# Editing a minibinder against a family 2 glycosyltransferase

The target is a glycosyltransferase family 2 protein from Synechococcales, possibly a single domain of it. Its site combines a largely hydrophobic helical face with polar and charged residues nearby. The starting binder has 63 residues and meets this site with two helices and the long loop between them.

Target sequence: MPSAPCVDVPPAAGISVRALLVLVAHHPPAEHVQRLSSCLNALAADVAYAVVVNDHRPGEAVEQLLPGAGMTLVQQANPGYGRAFNQLWQQWCAHHGVPPLVAVLNTDLSWAPGSLESLLAWLEHHPDVTAAIPQLRFPDGQRQFLCKRNPTLLALISRRFIPRRLKPRRLRRYDHWFTMRDHSYDQVFRSTYLSGCCLLMRGATVERIGGFDPRFFLYFEDADITRRLAAHGPTVNLPIATVWHHWGRGSYTNWRLTLVNLHSAWLYFRKWGLQWW

Starting binder: MELLFSLIFLLLSLFAMFFGNDGDDDYYSGYYFSNDRSFRKWLKRFIRDFFDFFRNYFRRFFR

Structure prediction before any mutation:
Amino acid sequence: MPSAPCVDVPPAAGISVRALLVLVAHHPPAEHVQRLSSCLNALAADVAYAVVVNDHRPGEAVEQLLPGAGMTLVQQANPGYGRAFNQLWQQWCAHHGVPPLVAVLNTDLSWAPGSLESLLAWLEHHPDVTAAIPQLRFPDGQRQFLCKRNPTLLALISRRFIPRRLKPRRLRRYDHWFTMRDHSYDQVFRSTYLSGCCLLMRGATVERIGGFDPRFFLYFEDADITRRLAAHGPTVNLPIATVWHHWGRGSYTNWRLTLVNLHSAWLYFRKWGLQWW
Amino acid sequence: MELLFSLIFLLLSLFAMFFGNDGDDDYYSGYYFSNDRSFRKWLKRFIRDFFDFFRNYFRRFFR
Repeated sequence: MPSAPCVDVPPAAGISVRALLVLVAHHPPAEHVQRLSSCLNALAADVAYAVVVNDHRPGEAVEQLLPGAGMTLVQQANPGYGRAFNQLWQQWCAHHGVPPLVAVLNTDLSWAPGSLESLLAWLEHHPDVTAAIPQLRFPDGQRQFLCKRNPTLLALISRRFIPRRLKPRRLRRYDHWFTMRDHSYDQVFRSTYLSGCCLLMRGATVERIGGFDPRFFLYFEDADITRRLAAHGPTVNLPIATVWHHWGRGSYTNWRLTLVNLHSAWLYFRKWGLQWW
Repeated sequence: MELLFSLIFLLLSLFAMFFGNDGDDDYYSGYYFSNDRSFRKWLKRFIRDFFDFFRNYFRRFFR
């Protein structure tokens, strides 16, 4: 079936969904699905999850997540990360109304039971905040620095084209500043560029701004949505729970993804104006 | 201004074929093209977007 409709599973009677976790999947390996399934099965009853499967092939491990999902959208197309989220979000809101909170999640994550619920509770007690990212860590425990200042051309060139070993000290200090490392990541702070790999958002605000800008296939869709969310209230680093990020250390010379990154950067700078540094 | 930075991005795209780095920004480790057909679909979008930009830019001077 080239484009299956959304499959909706009504929530249990008497349960109002406080938050929706939207998983955007592209061929996740079985080990990622197994870790994620354990985390999703431990969610509170009023936290629903939904799955968008892009570029689907029958028999994929991701199919293990579908029975427990409140909504699934399985498609052979790959419309990109943000557009895939928008497709499911539009269907969810049409069937269930706008949940108070929504998150977009990669499929390469895991977390301890209760972690997402504590983040959601914090957001419920801070209704002015429109988006948050938890503390992400690599499996070895090292912190990921996923809060950034708004994109600049210098940051793009430095981070995509200059190997770390060849960077002058001044450029390394710039990169450090760009990733907000002049702030303590153990504290709540404002950042207008939060990574889309685990982004918690105010549902009403996502609906108001129209979700992700669908022009971005991959990369910069998160910079764009965070910048738009920030116009409606703080977007923050929220280090009250850890999310583990099990990304693979594949080849860093993937020129196709670099072309995608450059195309998205070009679109971003056309939309928001070019910032040199 | 728009013409210059769009030309810069075209040149960076050519350069990226030899020297691109997925670095610290690649949190989408599972998001890549599954085959050449899906990359070619995206590449048509890339070409269309730059073509439309340059066409519209120069159209302002010849209408």

All structures and binding effects here come from computation rather than experiment. Each round edits the incumbent, the best design so far. Edits always refer to the binder, and target residues are labelled as such.

## Round 1

F15V + Y32F changes F15, which rests on target F161 from the first helix, and loop residue Y32, whose backbone hydrogen-bonds to target H26. The predicted effect is neutral, and the incumbent stays. V15 only grazes target F161, while F32 keeps the backbone bond and reaches target L257, so loss and gain may cancel.

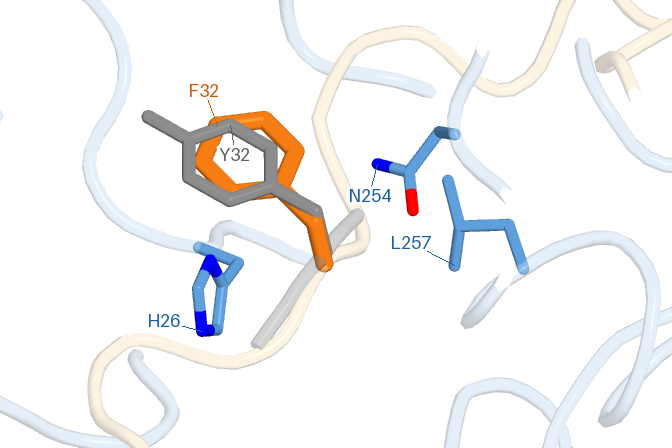
Y32F beside target H26, N254 and L257, with the old side chain gray, the new one orange and target residues blue. Dashes in these pictures mark polar contacts in a single prediction; a bond that most other predictions lack is treated as absent in the text.

## Round 2

Y31R + S34V + F39H changes two loop residues and one in the second helix. Y31 brushes target H26, S34 hydrogen-bonds to target D55, and F39 lies against target W255 and R256. The variant ranks lower and is dropped. R31 finds target Y81, but valine cannot make serine's bond and H39 misses target W255. Either loss could be responsible.

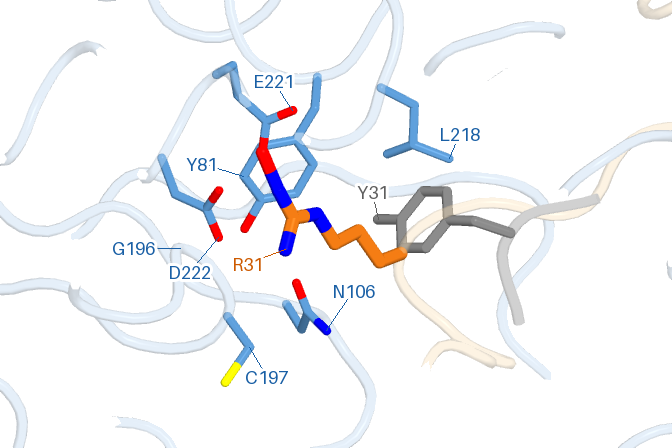
Y31R near target Y81, L218 and E221, with the old binder overlaid on the new pose.

## Round 3

F5I + G20K alters first-helix F5, which touches target W266, F269, R270 and L274, and loop residue G20, which skims target F161 and T258. The pair is predicted to improve binding and becomes the incumbent. I5 keeps all those partners except target W266, and K20 finds no lasting one. The benefit may be indirect: binder E2 gains a salt bridge to target R270, and binder N21 and D24 gain contacts with target F161 and R159, respectively.

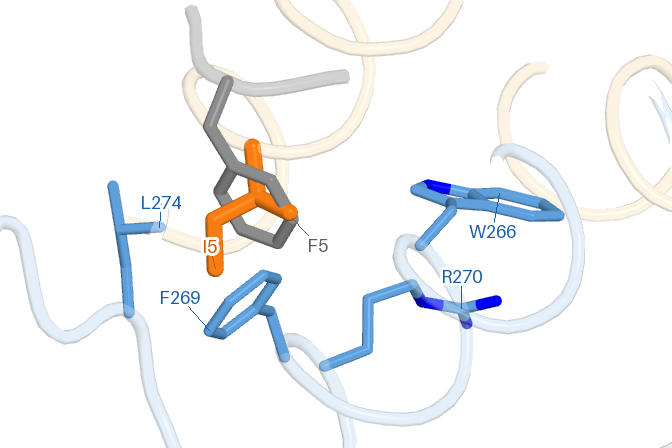
F5I among target W266, F269, R270 and L274.

## Round 4

Y32W + D49A replaces two polar groups. Y32 now nestles among target H26, N78, F217 and L218, hydrogen-bonding to target N78 and Y81; second-helix D49 bonds to target H263. The predicted effect is negative, so neither edit is kept. W32 still fits against the target, but both positions lose their side-chain hydrogen bonds, a plausible cost.

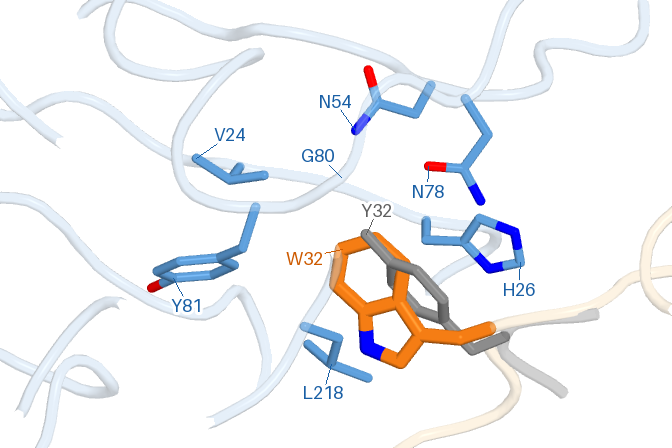
Y32W near target H26, N78, Y81 and L218.

## Round 5

D22N + D25N + Y31H lies wholly in the loop. D22 touches target P163, D25 forms salt bridges with target K148 and R159, and Y31's backbone bonds to target H26. Predicted binding is essentially unchanged, leaving the incumbent in place. N25 gives up the bridges, perhaps offset by N22 reaching target N254 and W255. H31 retains the backbone bond.

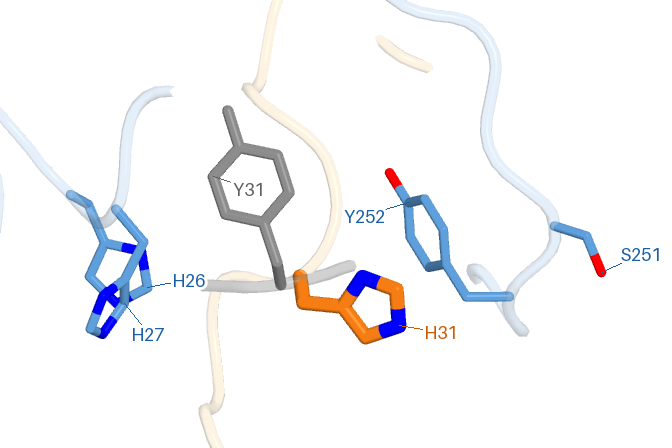
Y31H beside target H26, H27, S251 and Y252.

## Round 6

E2Q + D36A + F46M removes helical salt bridges from E2 to target R270 and from D36 to target R256, and replaces F46, which leans on target H263. The variant ranks level with the incumbent, which stays. Q2 hydrogen-bonds to target R270 and M46 still meets target H263, while A36 makes no sustained contact. Neither bridge appears essential.

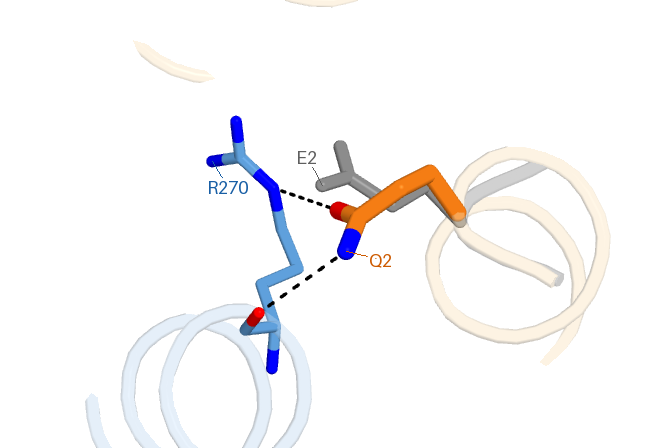
E2Q next to target R270.

## Round 7

Y27S + Y32L + R45Y changes Y27, against target F138; Y32, bonded to target N78 and Y81; and second-helix R45, which bonds to target R215's backbone but sits near positive target R83. No real change in binding is predicted, and the edits are set aside. S27 meets target Y219, L32 meets target L257, and Y45 has no regular partner. New salt bridges from binder D25 and D26 may compensate.

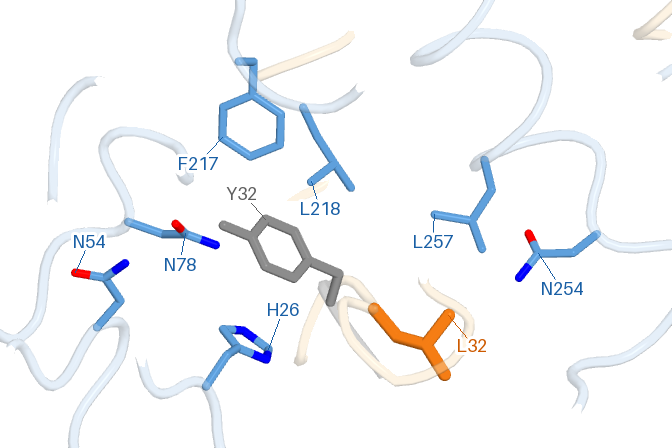
Y32L near target H26, N78, F217 and L257.

## Round 8

S13R + D49E lengthens first-helix S13, which lightly contacts target L259 and L262, and D49, the partner of target H263. This is predicted to impair binding severely and is discarded. The binder cannot be placed reliably, so its contacts are unknown. A long, charged arginine may suit the leucine surface poorly, though D49E could contribute.

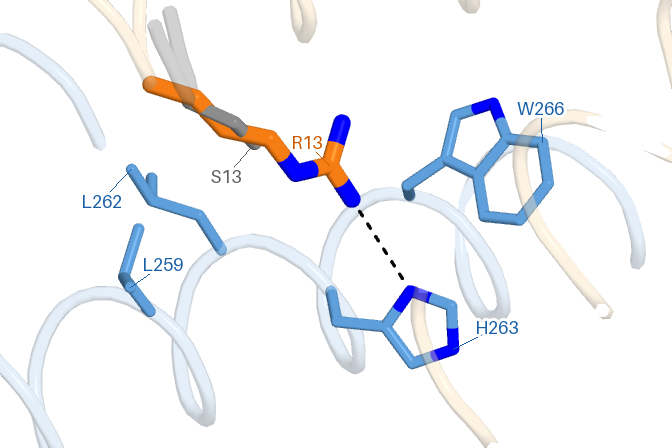
S13R with target L259, L262, H263 and W266.

## Round 9

G23N + F33L + F53H edits G23, loosely beside target R159 to I162; loop residue F33, against target F217, R256 and V260; and second-helix F53, against target W266 and R270. The variant ranks far lower and is abandoned. N23 makes only glancing contacts, L33 loses target R256, and H53 keeps both partners, adding a hydrogen bond. These contacts hardly explain so large a drop.

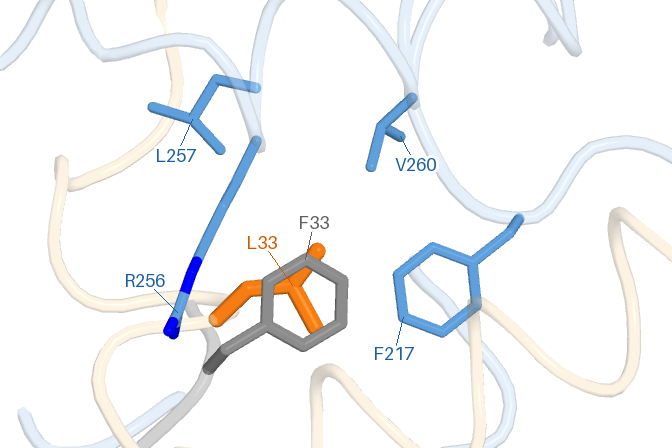
F33L among target F217, R256, L257 and V260.

## Round 10

S29A + N35D + S38E changes little-used positions in the loop and early second helix: only N35 reaches the target, faintly, at its R57. The edits are expected to help, and all pass to the new incumbent. D35 forms a salt bridge with target R57, and E38 hydrogen-bonds to target H26 and N78 despite negative target D55 nearby. A29 brushes target L218 and Y219. The added polar pairings probably account for the gain.

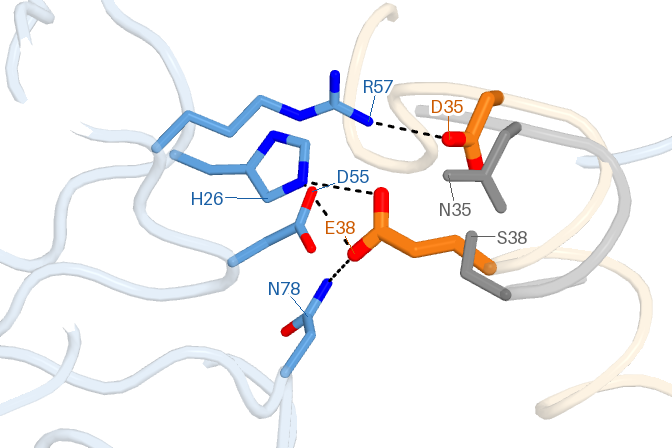
S38E and N35D with target H26, D55, R57 and N78.

## Round 11

F9L + D25M + F53A includes first-helix F9, which fills a pocket of target L153, L156, L262, A265, W266 and F269. D25 bridges to target K148 and R159, and F53 covers target W266 and R270. The predicted effect is strongly negative; the incumbent holds. In the pocket, L9 reaches only target L262 and W266. M25 forfeits the bridges, and A53 loses target R270. Poorer hydrophobic packing is a likely cause.

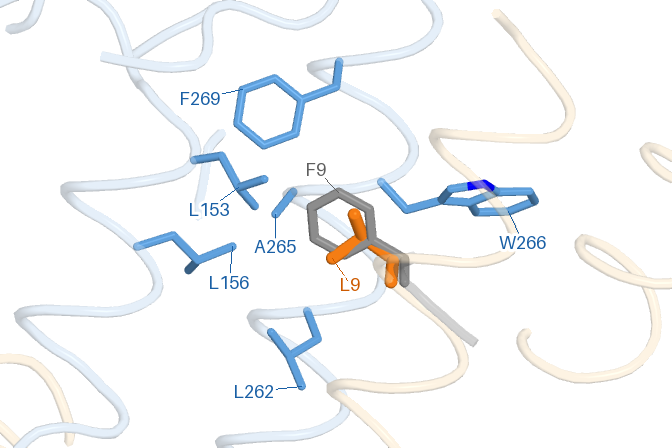
F9L in the pocket of target L153, L156, L262, A265, W266 and F269.

## Round 12

F9G + M17P + F39I replaces the same pocket residue, first-helix M17 on target W255 and L259, and F39 on target W255 and R256. It is predicted to diminish binding sharply and is not adopted. G9 leaves the pocket empty, P17 loses target L259, and I39 loses target W255. Glycine and proline may also destabilize the helix.

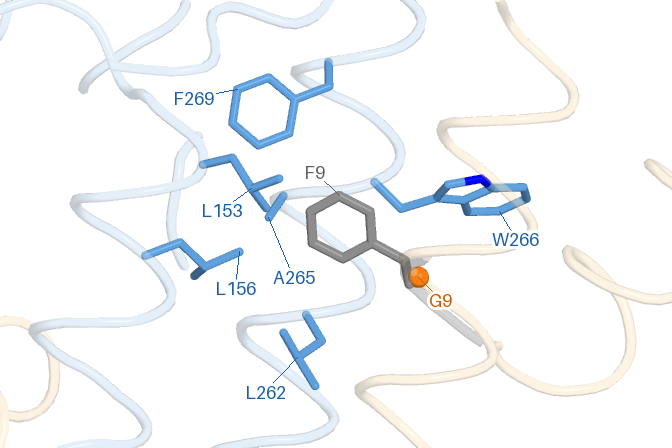
F9G with target L153, L156, L262, A265, W266 and F269.

## Round 13

I8L + F9Y + A16S stays within the first helix. I8 touches target L153 and W276, F9 occupies its pocket, and A16 meets target F161 and T258. The variant ranks lower, so the incumbent remains. L8 merely skims target L153, Y9 trades target L153 and L262 for L274, and S16 keeps its neighbours. The added hydroxyls may be unwelcome on this oily face.

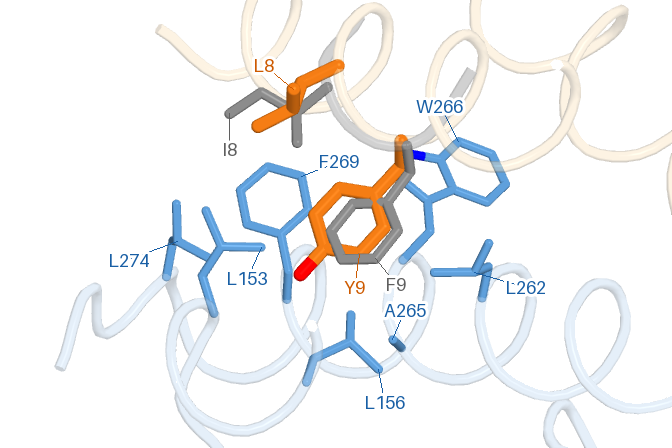
F9Y and I8L near target L153, L156, L262, W266 and F269.

## Round 14

L12R + A16F + A29L enlarges L12, against target L262; A16, against target F161 and T258; and A29, just touching target L218 and Y219. The combination is expected to hurt badly and is rejected. R12 moves to target F161, F16 adds target W255, and L29 finds only slight contacts. The binder sits differently, with its I5 and I8 losing partners, which suggests crowding.

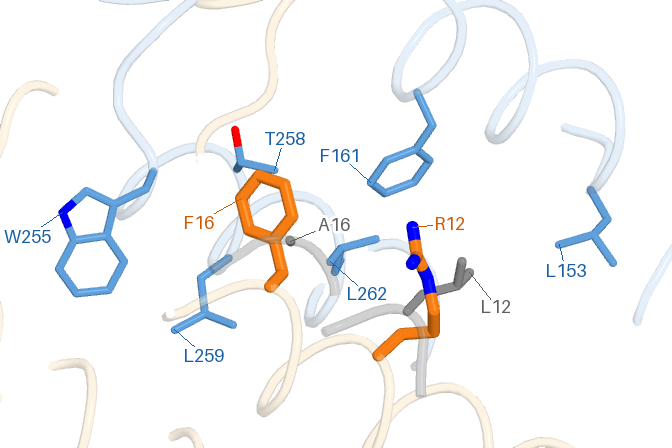
A16F and L12R near target F161, W255, T258 and L262.

## Round 15

A29Q + F39L revisits A29, at the edge of target L218 and Y219, and F39, on target W255 and R256. The predicted effect is negative, and the incumbent is retained. Q29 settles on no partner. L39, like histidine and isoleucine before it, misses target W255, suggesting that phenylalanine's broad ring matters.

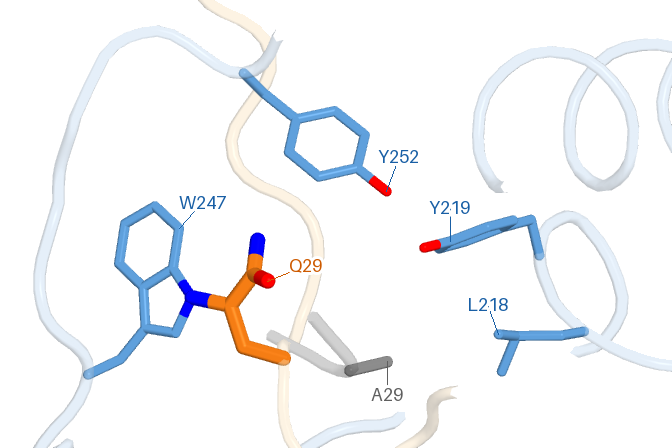
A29Q near target L218, Y219, W247 and Y252.

## Round 16

D25L + R45Y + F50P removes D25's bridges to target K148 and R159, R45's bond to target R215, and the second-helix ring resting on target W266. The variant ranks much lower and goes no further. L25 contacts target R160, Y219, L257 and N261, Y45 grazes target H263, and P50 still meets target W266. R45Y was tolerated earlier, so a helix-distorting proline or a hydrophobic residue amid positive charges is more suspect.

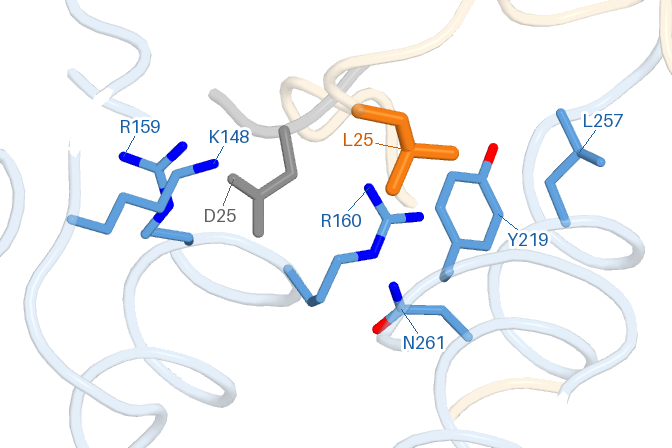
D25L with target K148, R159, R160, Y219 and L257.

## Round 17

N21V + Y27E + F33P edits the loop. N21 has faint contacts around target F161, Y27 brushes target W247, and F33 lies on target F217 and V260. The set is predicted to boost binding and becomes the incumbent. V21 settles against target F161. E27 hydrogen-bonds to target S195 and, through its backbone, N106, and fits against target C197, H245 and W247, despite negative target D222 nearby. P33 keeps both hydrophobic partners and may stiffen the loop. No single edit can be credited.

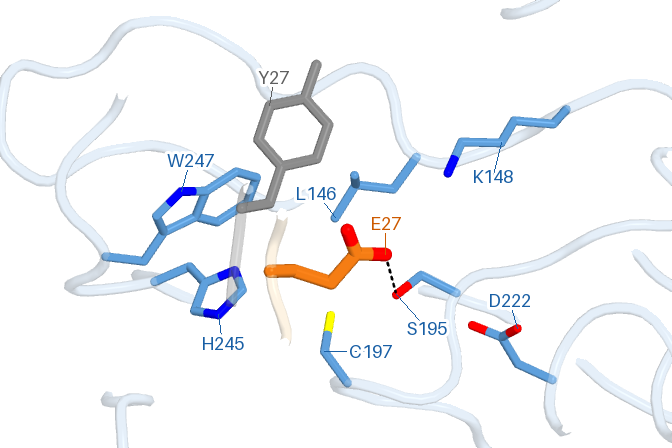
Y27E among target S195, C197, D222, H245 and W247.

## What the target wants

The best design carries F5I + G20K + N21V + Y27E + S29A + F33P + N35D + S38E, and its predicted binding is far better than the starting binder's.

Final binder: MELLISLIFLLLSLFAMFFKVDGDDDEYAGYYPSDDREFRKWLKRFIRDFFDFFRNYFRRFFR

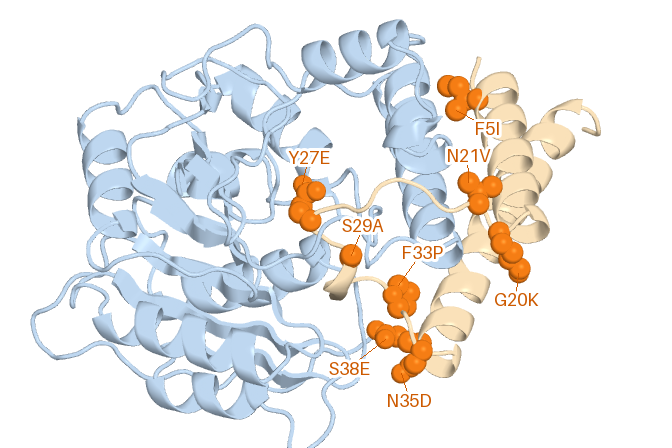
The final complex, with the target pale blue, the binder pale orange and changed side chains as orange spheres.

The predictions favor hydrophobic helical faces. Binder F9 fills the pocket beside target W266 and F269, flanked by I5, I8, L12 and a small A16. Binder F39 covers target W255, while W42, F46, F50 and F53 follow the target helix from L259 to R270, with D49 bonding to target H263. Every variant replacing binder F9, F39, D49 or F53 ranks lower, though always with other edits present.

In and near the loop, the predictions favor matched polar groups: binder D24, D26 and D35 opposite target K167, R160 and R57, and glutamates at 27 and 38 making hydrogen bonds. Binder Y28 and Y31 lie against target Y81 and L218, and compact V21 and P33 cover hydrophobic spots. Binder positions 2, 15, 32 and 36 appear more forgiving.

The patterns to avoid, each inferred from combined edits, are arginine at binder positions 12 or 13, bulk at 16 or 29, hydrophobic side chains at 25, and proline within either helix.